# Antibody recognition of a PilZ domain-containing protein

The target is a PilZ domain-containing protein from Betaproteobacteria.

Target sequence: MPPFDPYHERRGARRLQMGCKARIKSLHTGETHYGECVDLSVDGMAFRSSFVPQHGERLSVIVLAPAVGGLPGKPLEAEVEVRRCNEVKRGLVYEIGTRIIKRKN

Starting antibody Fv, numbered sequentially along each chain: VH: QVQLQQSGAELVKPGASVKISCKASGYTFTDSDTNWVKQRPGKGLEWIGQISFYNGRTNYNGKFKGKATLTADKSSSTAYMQFSSLTSEDSAVYFCARSETDHPYYIDYWGQGTTLTVSS VL: DIQMTQTTSSLSASLGDRVSISCRASQDVSGFLNWYQQKPDGTVKLLIHYASQLHSGVPSRFSGSGFGTDYSLTITNLEQEDIATYFCQQDWGQTQTFGAGTKLEIK

A model of the two together, with the target as the first chain:
Amino acid sequence: MPPFDPYHERRGARRLQMGCKARIKSLHTGETHYGECVDLSVDGMAFRSSFVPQHGERLSVIVLAPAVGGLPGKPLEAEVEVRRCNEVKRGLVYEIGTRIIKRKN
Amino acid sequence: QVQLQQSGAELVKPGASVKISCKASGYTFTDSDTNWVKQRPGKGLEWIGQISFYNGRTNYNGKFKGKATLTADKSSSTAYMQFSSLTSEDSAVYFCARSETDHPYYIDYWGQGTTLTVSS
Amino acid sequence: DIQMTQTTSSLSASLGDRVSISCRASQDVSGFLNWYQQKPDGTVKLLIHYASQLHSGVPSRFSGSGFGTDYSLTITNLEQEDIATYFCQQDWGQTQTFGAGTKLEIK
């Protein structure tokens, strides 16, 4: 399984760009954080948030689909593992790259 | 079948402590959170907190921090809630309820409730 | 904490009617809004999650709608077994909170 990397095409994986509201719950601490899902592929997800996780941290995430015609779609539910966390705006916004462990729907 | 069996009704005096149990069956206990909810007569529902068996973490409603203590015994698939320094305001029905780790965003199965009466 | 308001504490309707129960959150809960039914014997069951997702085994005459802060539960073709108190609950915040409930009676 290739690592989550927005600059490379991967065989068997397809990336989608999304600006979708997300709720992120740490399975290690139980704390709830909020952000946006900004990239989605068959095996990975990337988020933007003020949350600074540890590498390998397991997260339970829910991602809201963009509203179409004023009606929200079904949310995506998944458990993911943190693979990277890059500073986008120091102290305010980080990009969190994750590997999908389990799709719940 | 998913089932949560709660311990029986309790009648206690003010200032005492009580421990209510919630035995789970029909699902993988370590893949779930156990929630606790208070309901006073004629009142709505108040979430007390939850305990996760993934790593033992607890989260409490701030109103119940220092009042309730959530624990669990993995070997018996039993969650516990202990109240201390009881007052008449603690008289209520208490529910335990499951949320799966896979669907941690809602509570899906509820125990039968345990009535606690605090009376002098 | 996010406060959940159900302004109607009780309502009465006839068999076969259509009713709607309202729930308002003090801030945007982004569809993380669930509905529960509590029967007179105290039994509590999940009806709806994510504002509009019907839980497994729940009759299709139940439906949920809403977005942001304003949500509703709709019941069509009311049946005798629908006598219950209905609670909304948000799971967007760190602390889960419930509405005060709406008691449904059938004449």

All structures and binding effects described here are computed predictions, not measurements.

## 1. Heavy-chain Asn55→Glu and Pro104→Tyr

In terms of predicted binding, heavy-chain Asn55→Glu and Pro104→Tyr make the antibody far superior to the starting design. In CDR-H3, proline only grazes target Arg23 and Lys25, whereas tyrosine lies against target Ile62 and Glu77 and hydrogen-bonds to the latter. In CDR-H2, Glu55 gives up the asparagine's hydrogen bonds to the backbone of target Leu27 and His28. The tyrosine, whose ring and hydroxyl suit a mixed nonpolar and acidic surface, is the likelier source of the gain, though it is not tested alone. This variant becomes the parent.

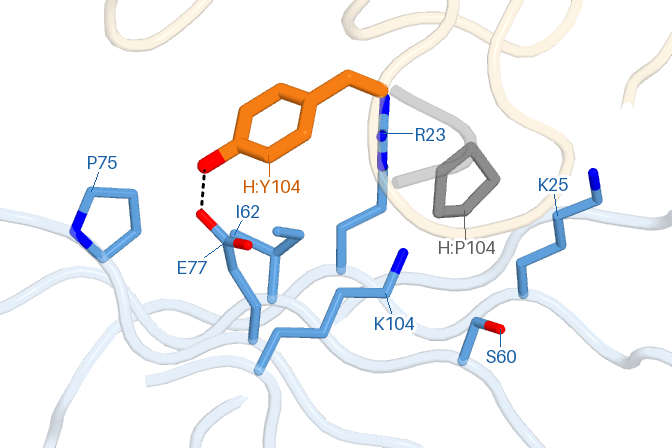
Heavy-chain Pro104→Tyr near target Ile62 and Glu77, with the old side chain gray, the new one orange and target residues blue. These views use one predicted model apiece and draw its polar contacts as dashes; only those that persist from model to model count as bonds in the text.

## 2. Light-chain Ser30→Arg and Phe32→Tyr

With light-chain Ser30→Arg and Phe32→Tyr, both in CDR-L1, predicted binding worsens sharply. In the parent, Ser30 hydrogen-bonds to target Lys21, and Phe32 rests on target Arg23, Ile62 and Leu64. The variant cannot be placed reliably on the target. Arginine may repel the lysine, or the added hydroxyl may sit poorly among nonpolar groups. Neither change is kept.

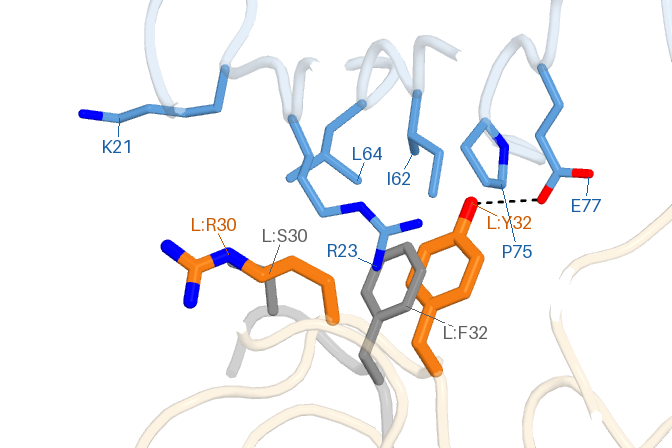
Light-chain Ser30→Arg and Phe32→Tyr with target Lys21, Arg23, Ile62 and Leu64.

## 3. Light-chain Asp91→Glu

Light-chain Asp91→Glu, compared with the parent, produces much looser predicted binding. This CDR-L3 aspartate makes a backbone hydrogen bond with target Arg23, and no dependable model of the complex emerges with glutamate. Since the charge is unchanged, the extra methylene presumably disturbs a close fit. Asp91 stays.

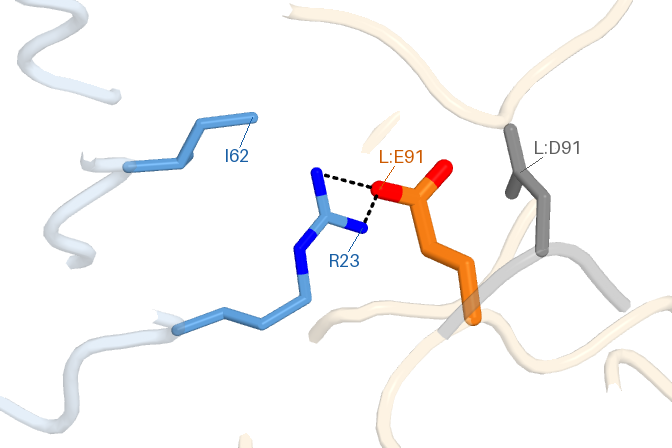
Light-chain Asp91→Glu beside target Arg23 and Ile62.

## 4. Heavy-chain Asn59→Val and Thr101→Ser

Predicted affinity for the heavy-chain Asn59→Val and Thr101→Ser variant stays about the same. In CDR-H2, valine settles against target Gly30, which asparagine only brushes. In CDR-H3, position 101 loses its backbone hydrogen bond to target Lys25, while heavy-chain Asp102 and His103 gain bonds to target Ser60. Gains and losses appear to cancel, and the parent is retained.

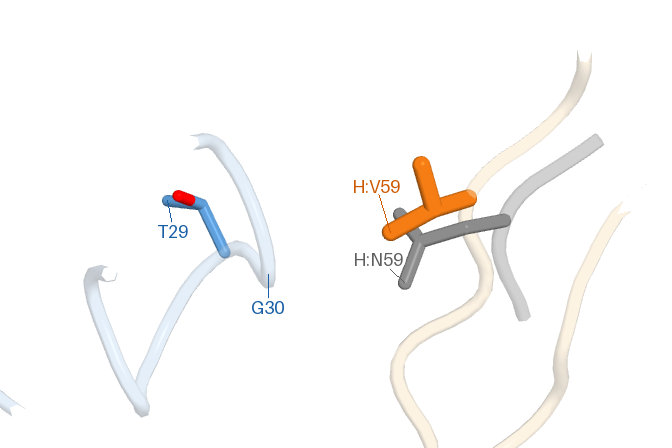
Heavy-chain Asn59→Val beside target Thr29 and Gly30.

## 5. Light-chain Asp28→Phe

Light-chain Asp28→Phe is expected to make the antibody inferior to the parent. The CDR-L1 aspartate forms a salt bridge with target Lys21, which the phenyl ring hardly reaches. The hydrogen bond from light-chain Ser30 to that lysine also disappears. An uncharged ring evidently cannot replace a carboxylate here, and the change is dropped.

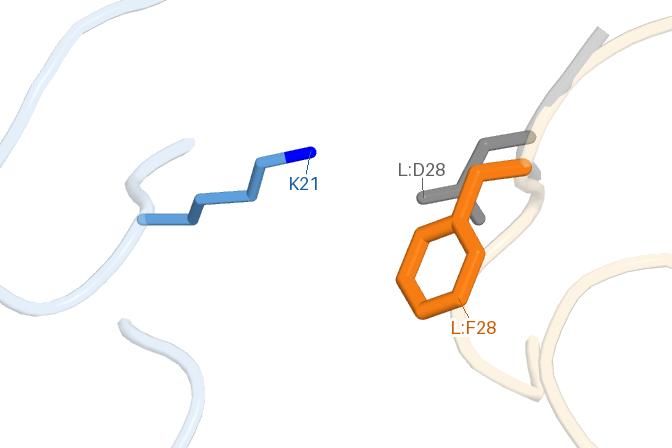
Light-chain Asp28→Phe with target Lys21.

## 6. Heavy-chain His103→Trp

For heavy-chain His103→Trp, in CDR-H3, the computed verdict is weaker binding. Histidine nestles among target Ser60, Ile62, Glu77 and Ala78, bonds to the backbone of Ala78, and uses its own backbone to bond to target Arg23. Tryptophan retains the Ser60 contact but otherwise lies against target Glu79 and Lys102, losing both bonds. The double ring is probably too large for the original seat, so the parent stands.

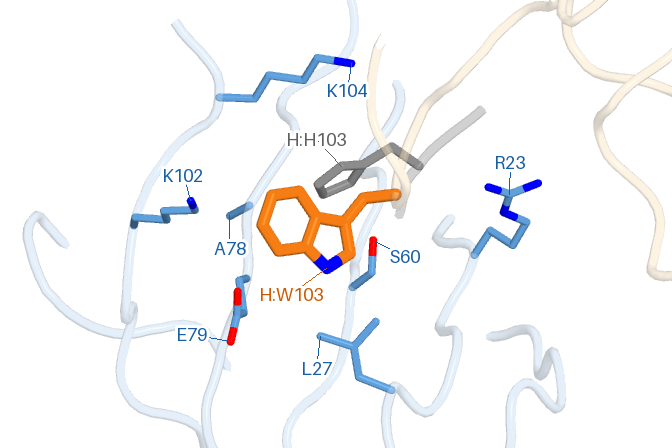
Heavy-chain His103→Trp with target Arg23, Ser60, Ala78, Glu79 and Lys102.

## 7. Heavy-chain Tyr54→Leu

Heavy-chain Tyr54→Leu produces modelled binding roughly equivalent to the parent's. The CDR-H2 tyrosine leans on target Leu27, while leucine finds no lasting partner. Neighboring heavy-chain Glu55 gains a salt bridge with target Lys25. Either that compensates or the tyrosine contributes little. The change is not adopted.

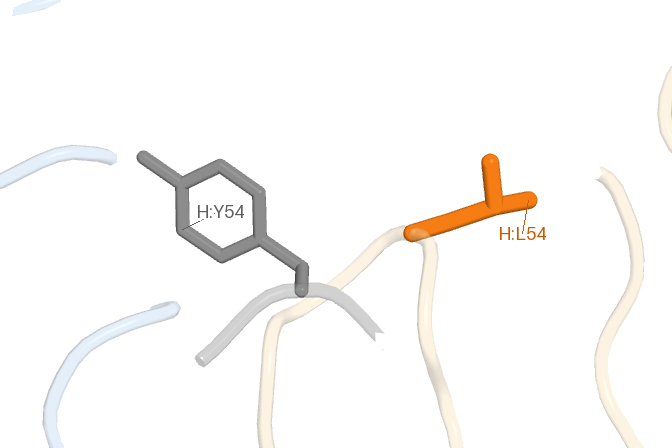
Heavy-chain Tyr54→Leu, with the old binder laid onto the new pose and no target residue close enough to draw.

## 8. Light-chain Asp28→Glu and Tyr50→Asp

Predicted affinity for the light-chain Asp28→Glu and Tyr50→Asp variant falls steeply. In the parent, Asp28 pairs with target Lys21, and Tyr50 of CDR-L2 lies against target Pro75. The variant's placement is too uncertain to yield contacts. Glutamate preserves a charge, whereas aspartate replaces a broad ring with a small anion, which seems the harsher change. Both are discarded.

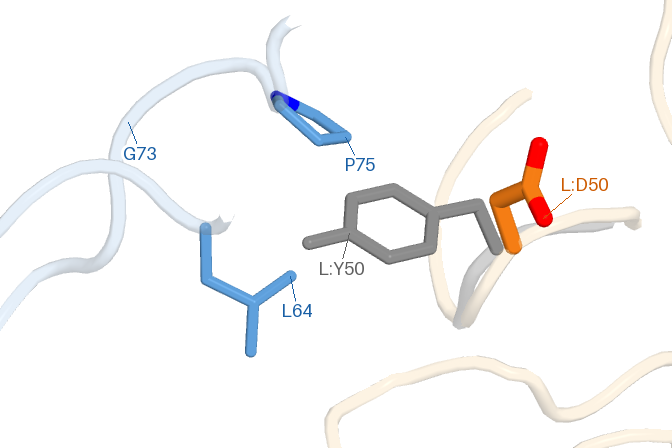
Light-chain Tyr50→Asp near target Leu64, Gly73 and Pro75, with the variant laid onto the parent's pose.

## 9. Heavy-chain Arg57→Leu and light-chain Ser30→Gly

Heavy-chain Arg57→Leu with light-chain Ser30→Gly leaves the antibody far inferior in predicted binding. Arg57, in CDR-H2, runs along target His28 and Thr29 and bonds to the Thr29 backbone, while Ser30 bonds to target Lys21. Neither replacement side chain can hydrogen-bond, and no trustworthy complex is obtained. The two losses cannot be weighed separately, and the parent is kept.

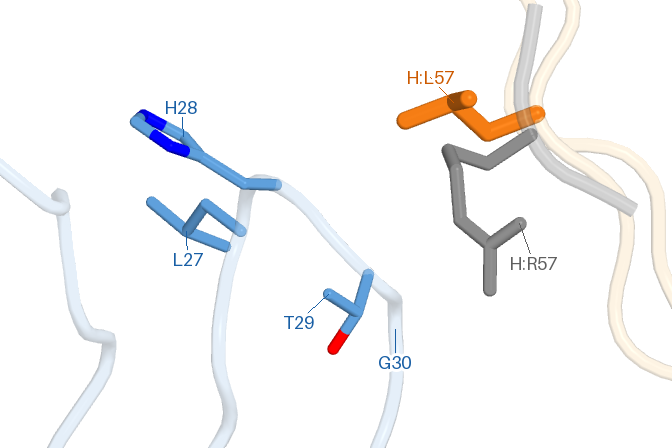
Heavy-chain Arg57→Leu near target Leu27, His28, Thr29 and Gly30, with the variant laid onto the parent's pose.

## 10. Heavy-chain Thr101→Ser and His103→Phe

With heavy-chain Thr101→Ser and His103→Phe, computed binding improves. Serine preserves the backbone bond to target Lys25. Phenylalanine loses histidine's bond to target Ala78 but keeps the backbone bond to target Arg23 and the contacts with Ser60, Ile62, Glu77 and Ala78, adding target Val61 and Lys104. A single nonpolar ring seems to fill this site without the displacement seen with tryptophan, although serine may share the credit. Both changes enter the new parent.

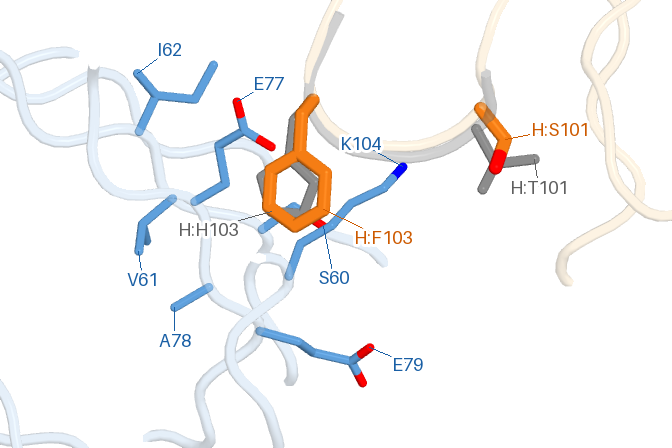
Heavy-chain His103→Phe and Thr101→Ser with target Ser60, Val61, Ile62, Glu77, Ala78 and Lys104.

## 11. Heavy-chain Asp102→Glu and light-chain Gln94→Thr

Heavy-chain Asp102→Glu with light-chain Gln94→Thr produces much looser predicted binding. Asp102, in CDR-H3, makes only glancing contacts, but the longer glutamate brings its charge near target Glu79. In CDR-L3, Gln94 hydrogen-bonds to target Thr32, including its backbone, whereas the shorter threonine merely rests against it. Heavy-chain Arg57 also loses a bond to the backbone of target Leu27. Repulsion and lost bonds may both contribute, and neither change is retained.

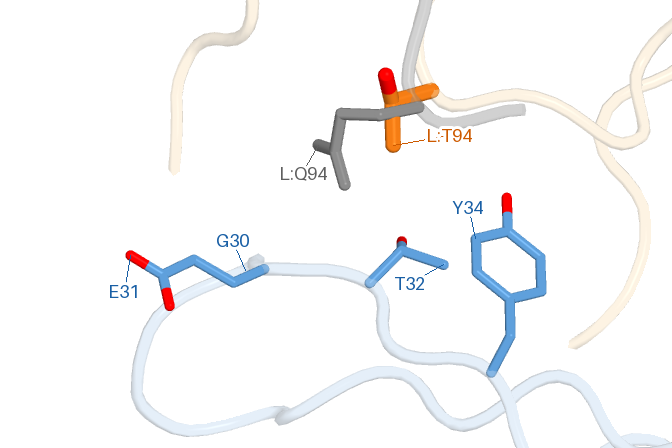
Light-chain Gln94→Thr with target Gly30, Glu31, Thr32 and Tyr34.

## 12. Light-chain Tyr50→Asp

Predicted affinity for the variant with light-chain Tyr50→Asp alone goes down. In this parent, tyrosine covers target Pro72 and Pro75 and bonds to the backbone of target Gly73. Aspartate holds no stable contact, probably being too short and polar for this proline-rich stretch. The change plausibly explains part of the loss in variant 8, and Tyr50 stays.

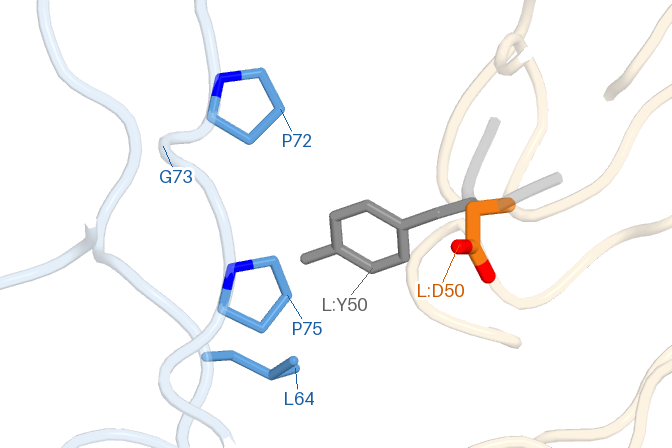
Light-chain Tyr50→Asp with target Leu64, Pro72, Gly73 and Pro75.

## 13. Heavy-chain Tyr104→Glu and light-chain Phe32→Ile

Heavy-chain Tyr104→Glu and light-chain Phe32→Ile are expected to make binding far inferior to the parent's. Glutamate forms a salt bridge with target Lys104 but abandons target Ile62 and Glu77. Isoleucine keeps target Ile62 and loses Arg23 and Leu64. Heavy-chain Phe103 also loses its hold on target Arg23, Val61 and Ile62. One new ion pair apparently cannot make up for two aromatic rings, and the variant is set aside.

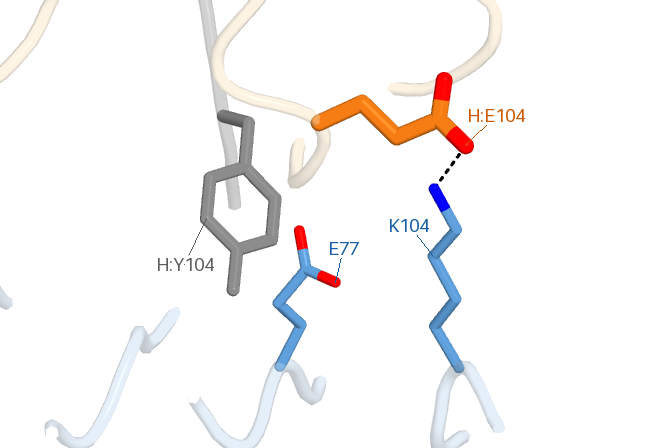
Heavy-chain Tyr104→Glu with target Glu77 and Lys104, with the old binder laid onto the new pose.

## 14. Heavy-chain Tyr54→Trp and light-chain Asp28→Glu

With heavy-chain Tyr54→Trp and light-chain Asp28→Glu, computed binding holds about steady. Tryptophan keeps tyrosine's contact with target Leu27, though not with His28, and glutamate preserves the salt bridge to target Lys21. Unlike light-chain position 91, position 28 seems to need the charge without a particular length. The parent is unchanged.

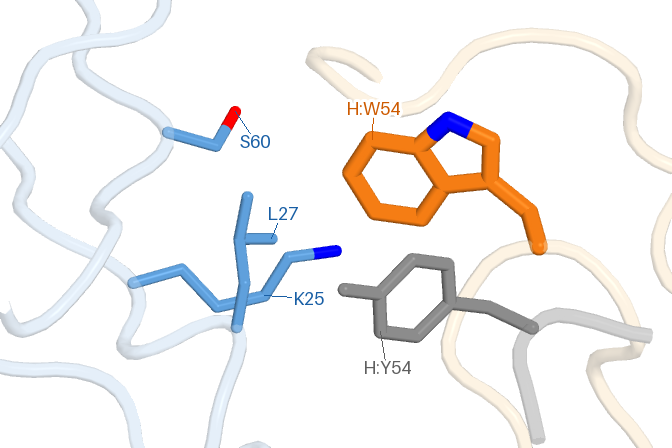
Heavy-chain Tyr54→Trp near target Lys25, Leu27 and Ser60, with the old binder laid onto the new pose.

## 15. Heavy-chain Phe103→Glu and light-chain Phe32→Val

Heavy-chain Phe103→Glu with light-chain Phe32→Val produces looser predicted binding. Glutamate leaves the phenylalanine's site and only skims target Lys104, while valine reaches target Ile62 but no longer Arg23 or Leu64. The antibody shifts, and light-chain Tyr50 picks up target Glu77. A carboxylate is presumably ill suited to a site that includes Ile62 and Glu77, but the smaller valine may also matter. Both phenylalanines stay.

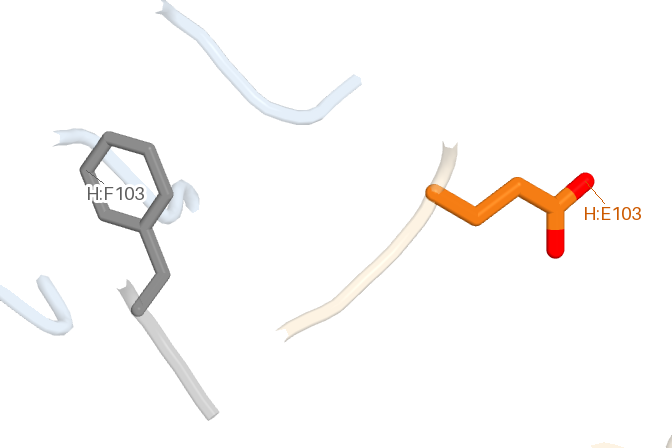
Heavy-chain Phe103→Glu, with the old binder laid onto the new pose and no target residue close enough to draw.

## 16. Heavy-chain Ile107→Met

Predicted affinity for the heavy-chain Ile107→Met variant goes up. Neither residue at this CDR-H3 position makes sustained contact with the target. Elsewhere, heavy-chain Asp102 gains a backbone bond to target Lys25, and light-chain Tyr50 moves from target Pro75 to Ile62 and Leu64, while light-chain Ser30 loses its bond to target Lys21. The effect may be indirect, through loop shape, but the contacts do not establish a cause. This variant becomes the parent.

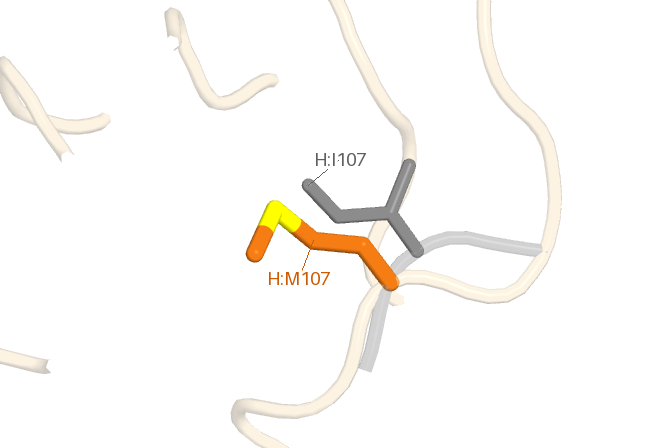
Heavy-chain Ile107→Met, with no target residue close enough to draw.

## 17. Heavy-chain Phe103→Met and light-chain Gln94→Thr

In predicted binding, heavy-chain Phe103→Met with light-chain Gln94→Thr is far inferior to the parent. There, Phe103 contacts target Ser60, Ile62, Glu77, Ala78 and Lys104, and Gln94 bonds to target Thr32. No convincing binding arrangement emerges for the variant. Flexible methionine may be a poor substitute for a flat ring, but Gln94→Thr also features in the large loss of variant 11 and could be responsible. Neither is kept.

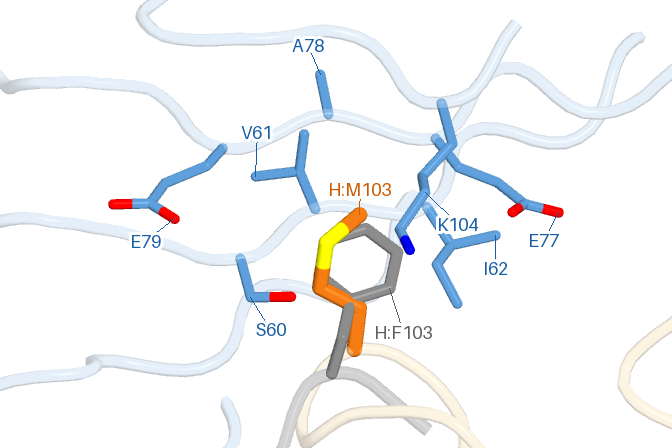
Heavy-chain Phe103→Met with target Ser60, Ile62, Glu77, Ala78 and Lys104.

## 18. Heavy-chain Tyr54→Arg and Glu55→Asn

With heavy-chain Tyr54→Arg and Glu55→Asn, computed binding is essentially steady. Position 54 has no persistent target contact before or after. The restored asparagine trades glutamate's contact with target His28 for a bond to the backbone of target Leu27. This tolerance supports the inference that heavy-chain Tyr104 drives the gain in variant 1. The parent is retained.

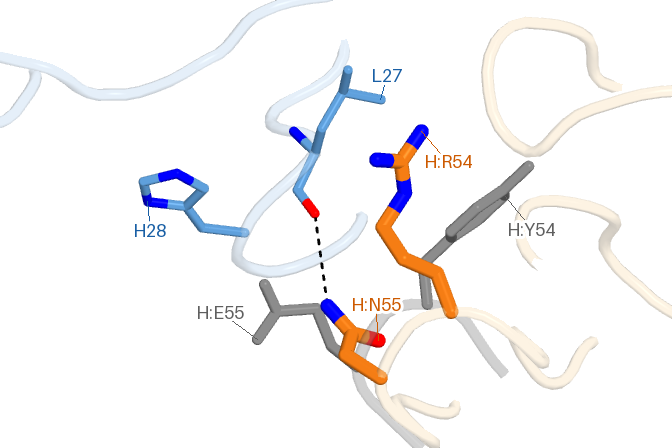
Heavy-chain Tyr54→Arg and Glu55→Asn with target Leu27 and His28.

## The resulting antibody

The best design is variant 16, carrying heavy-chain Asn55→Glu, Thr101→Ser, His103→Phe, Pro104→Tyr and Ile107→Met with an unchanged light chain. It is predicted to bind far better than the starting design, and its interface is modelled with moderate confidence.

Final sequence: VH: QVQLQQSGAELVKPGASVKISCKASGYTFTDSDTNWVKQRPGKGLEWIGQISFYEGRTNYNGKFKGKATLTADKSSSTAYMQFSSLTSEDSAVYFCARSESDFYYYMDYWGQGTTLTVSS VL: DIQMTQTTSSLSASLGDRVSISCRASQDVSGFLNWYQQKPDGTVKLLIHYASQLHSGVPSRFSGSGFGTDYSLTITNLEQEDIATYFCQQDWGQTQTFGAGTKLEIK

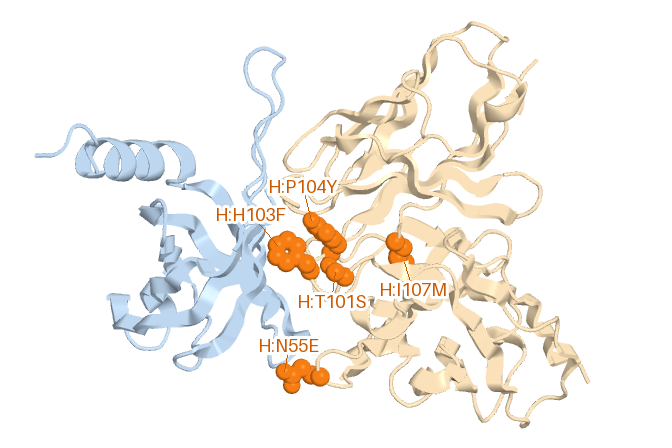
The whole final complex, with the target pale blue, the binder pale orange and side chains that differ from the start as orange spheres.

## What the target asks of a binder

The predictions favor aromatic rings around target Ile62: heavy-chain Phe103 and Tyr104, the latter also bonding to target Glu77, and light-chain Phe32 and Tyr50, which extend to target Leu64. Heavy-chain Met107 is favored without a direct contact.

Around this center, they favor an acid at light-chain 28 for target Lys21, the short light-chain Asp91 for target Arg23, and light-chain Gln94 for target Thr32. Heavy-chain Arg57 and light-chain Ser30 seem worth keeping, though they are changed only in pairs. Heavy-chain Asp33, paired with target Lys25, heavy-chain Tyr105 and light-chain Trp92, both against target Arg23, and light-chain Phe67 are part of the interface but remain untested. Heavy-chain positions 54 and 55 appear permissive.

The predictions disfavor tryptophan at heavy-chain 103, glutamate at light-chain 91, phenylalanine at light-chain 28 and aspartate at light-chain 50. Less certainly, because the evidence comes from paired changes, they argue against replacing the other central rings with acidic or aliphatic side chains, and against extending an acid toward target Glu79.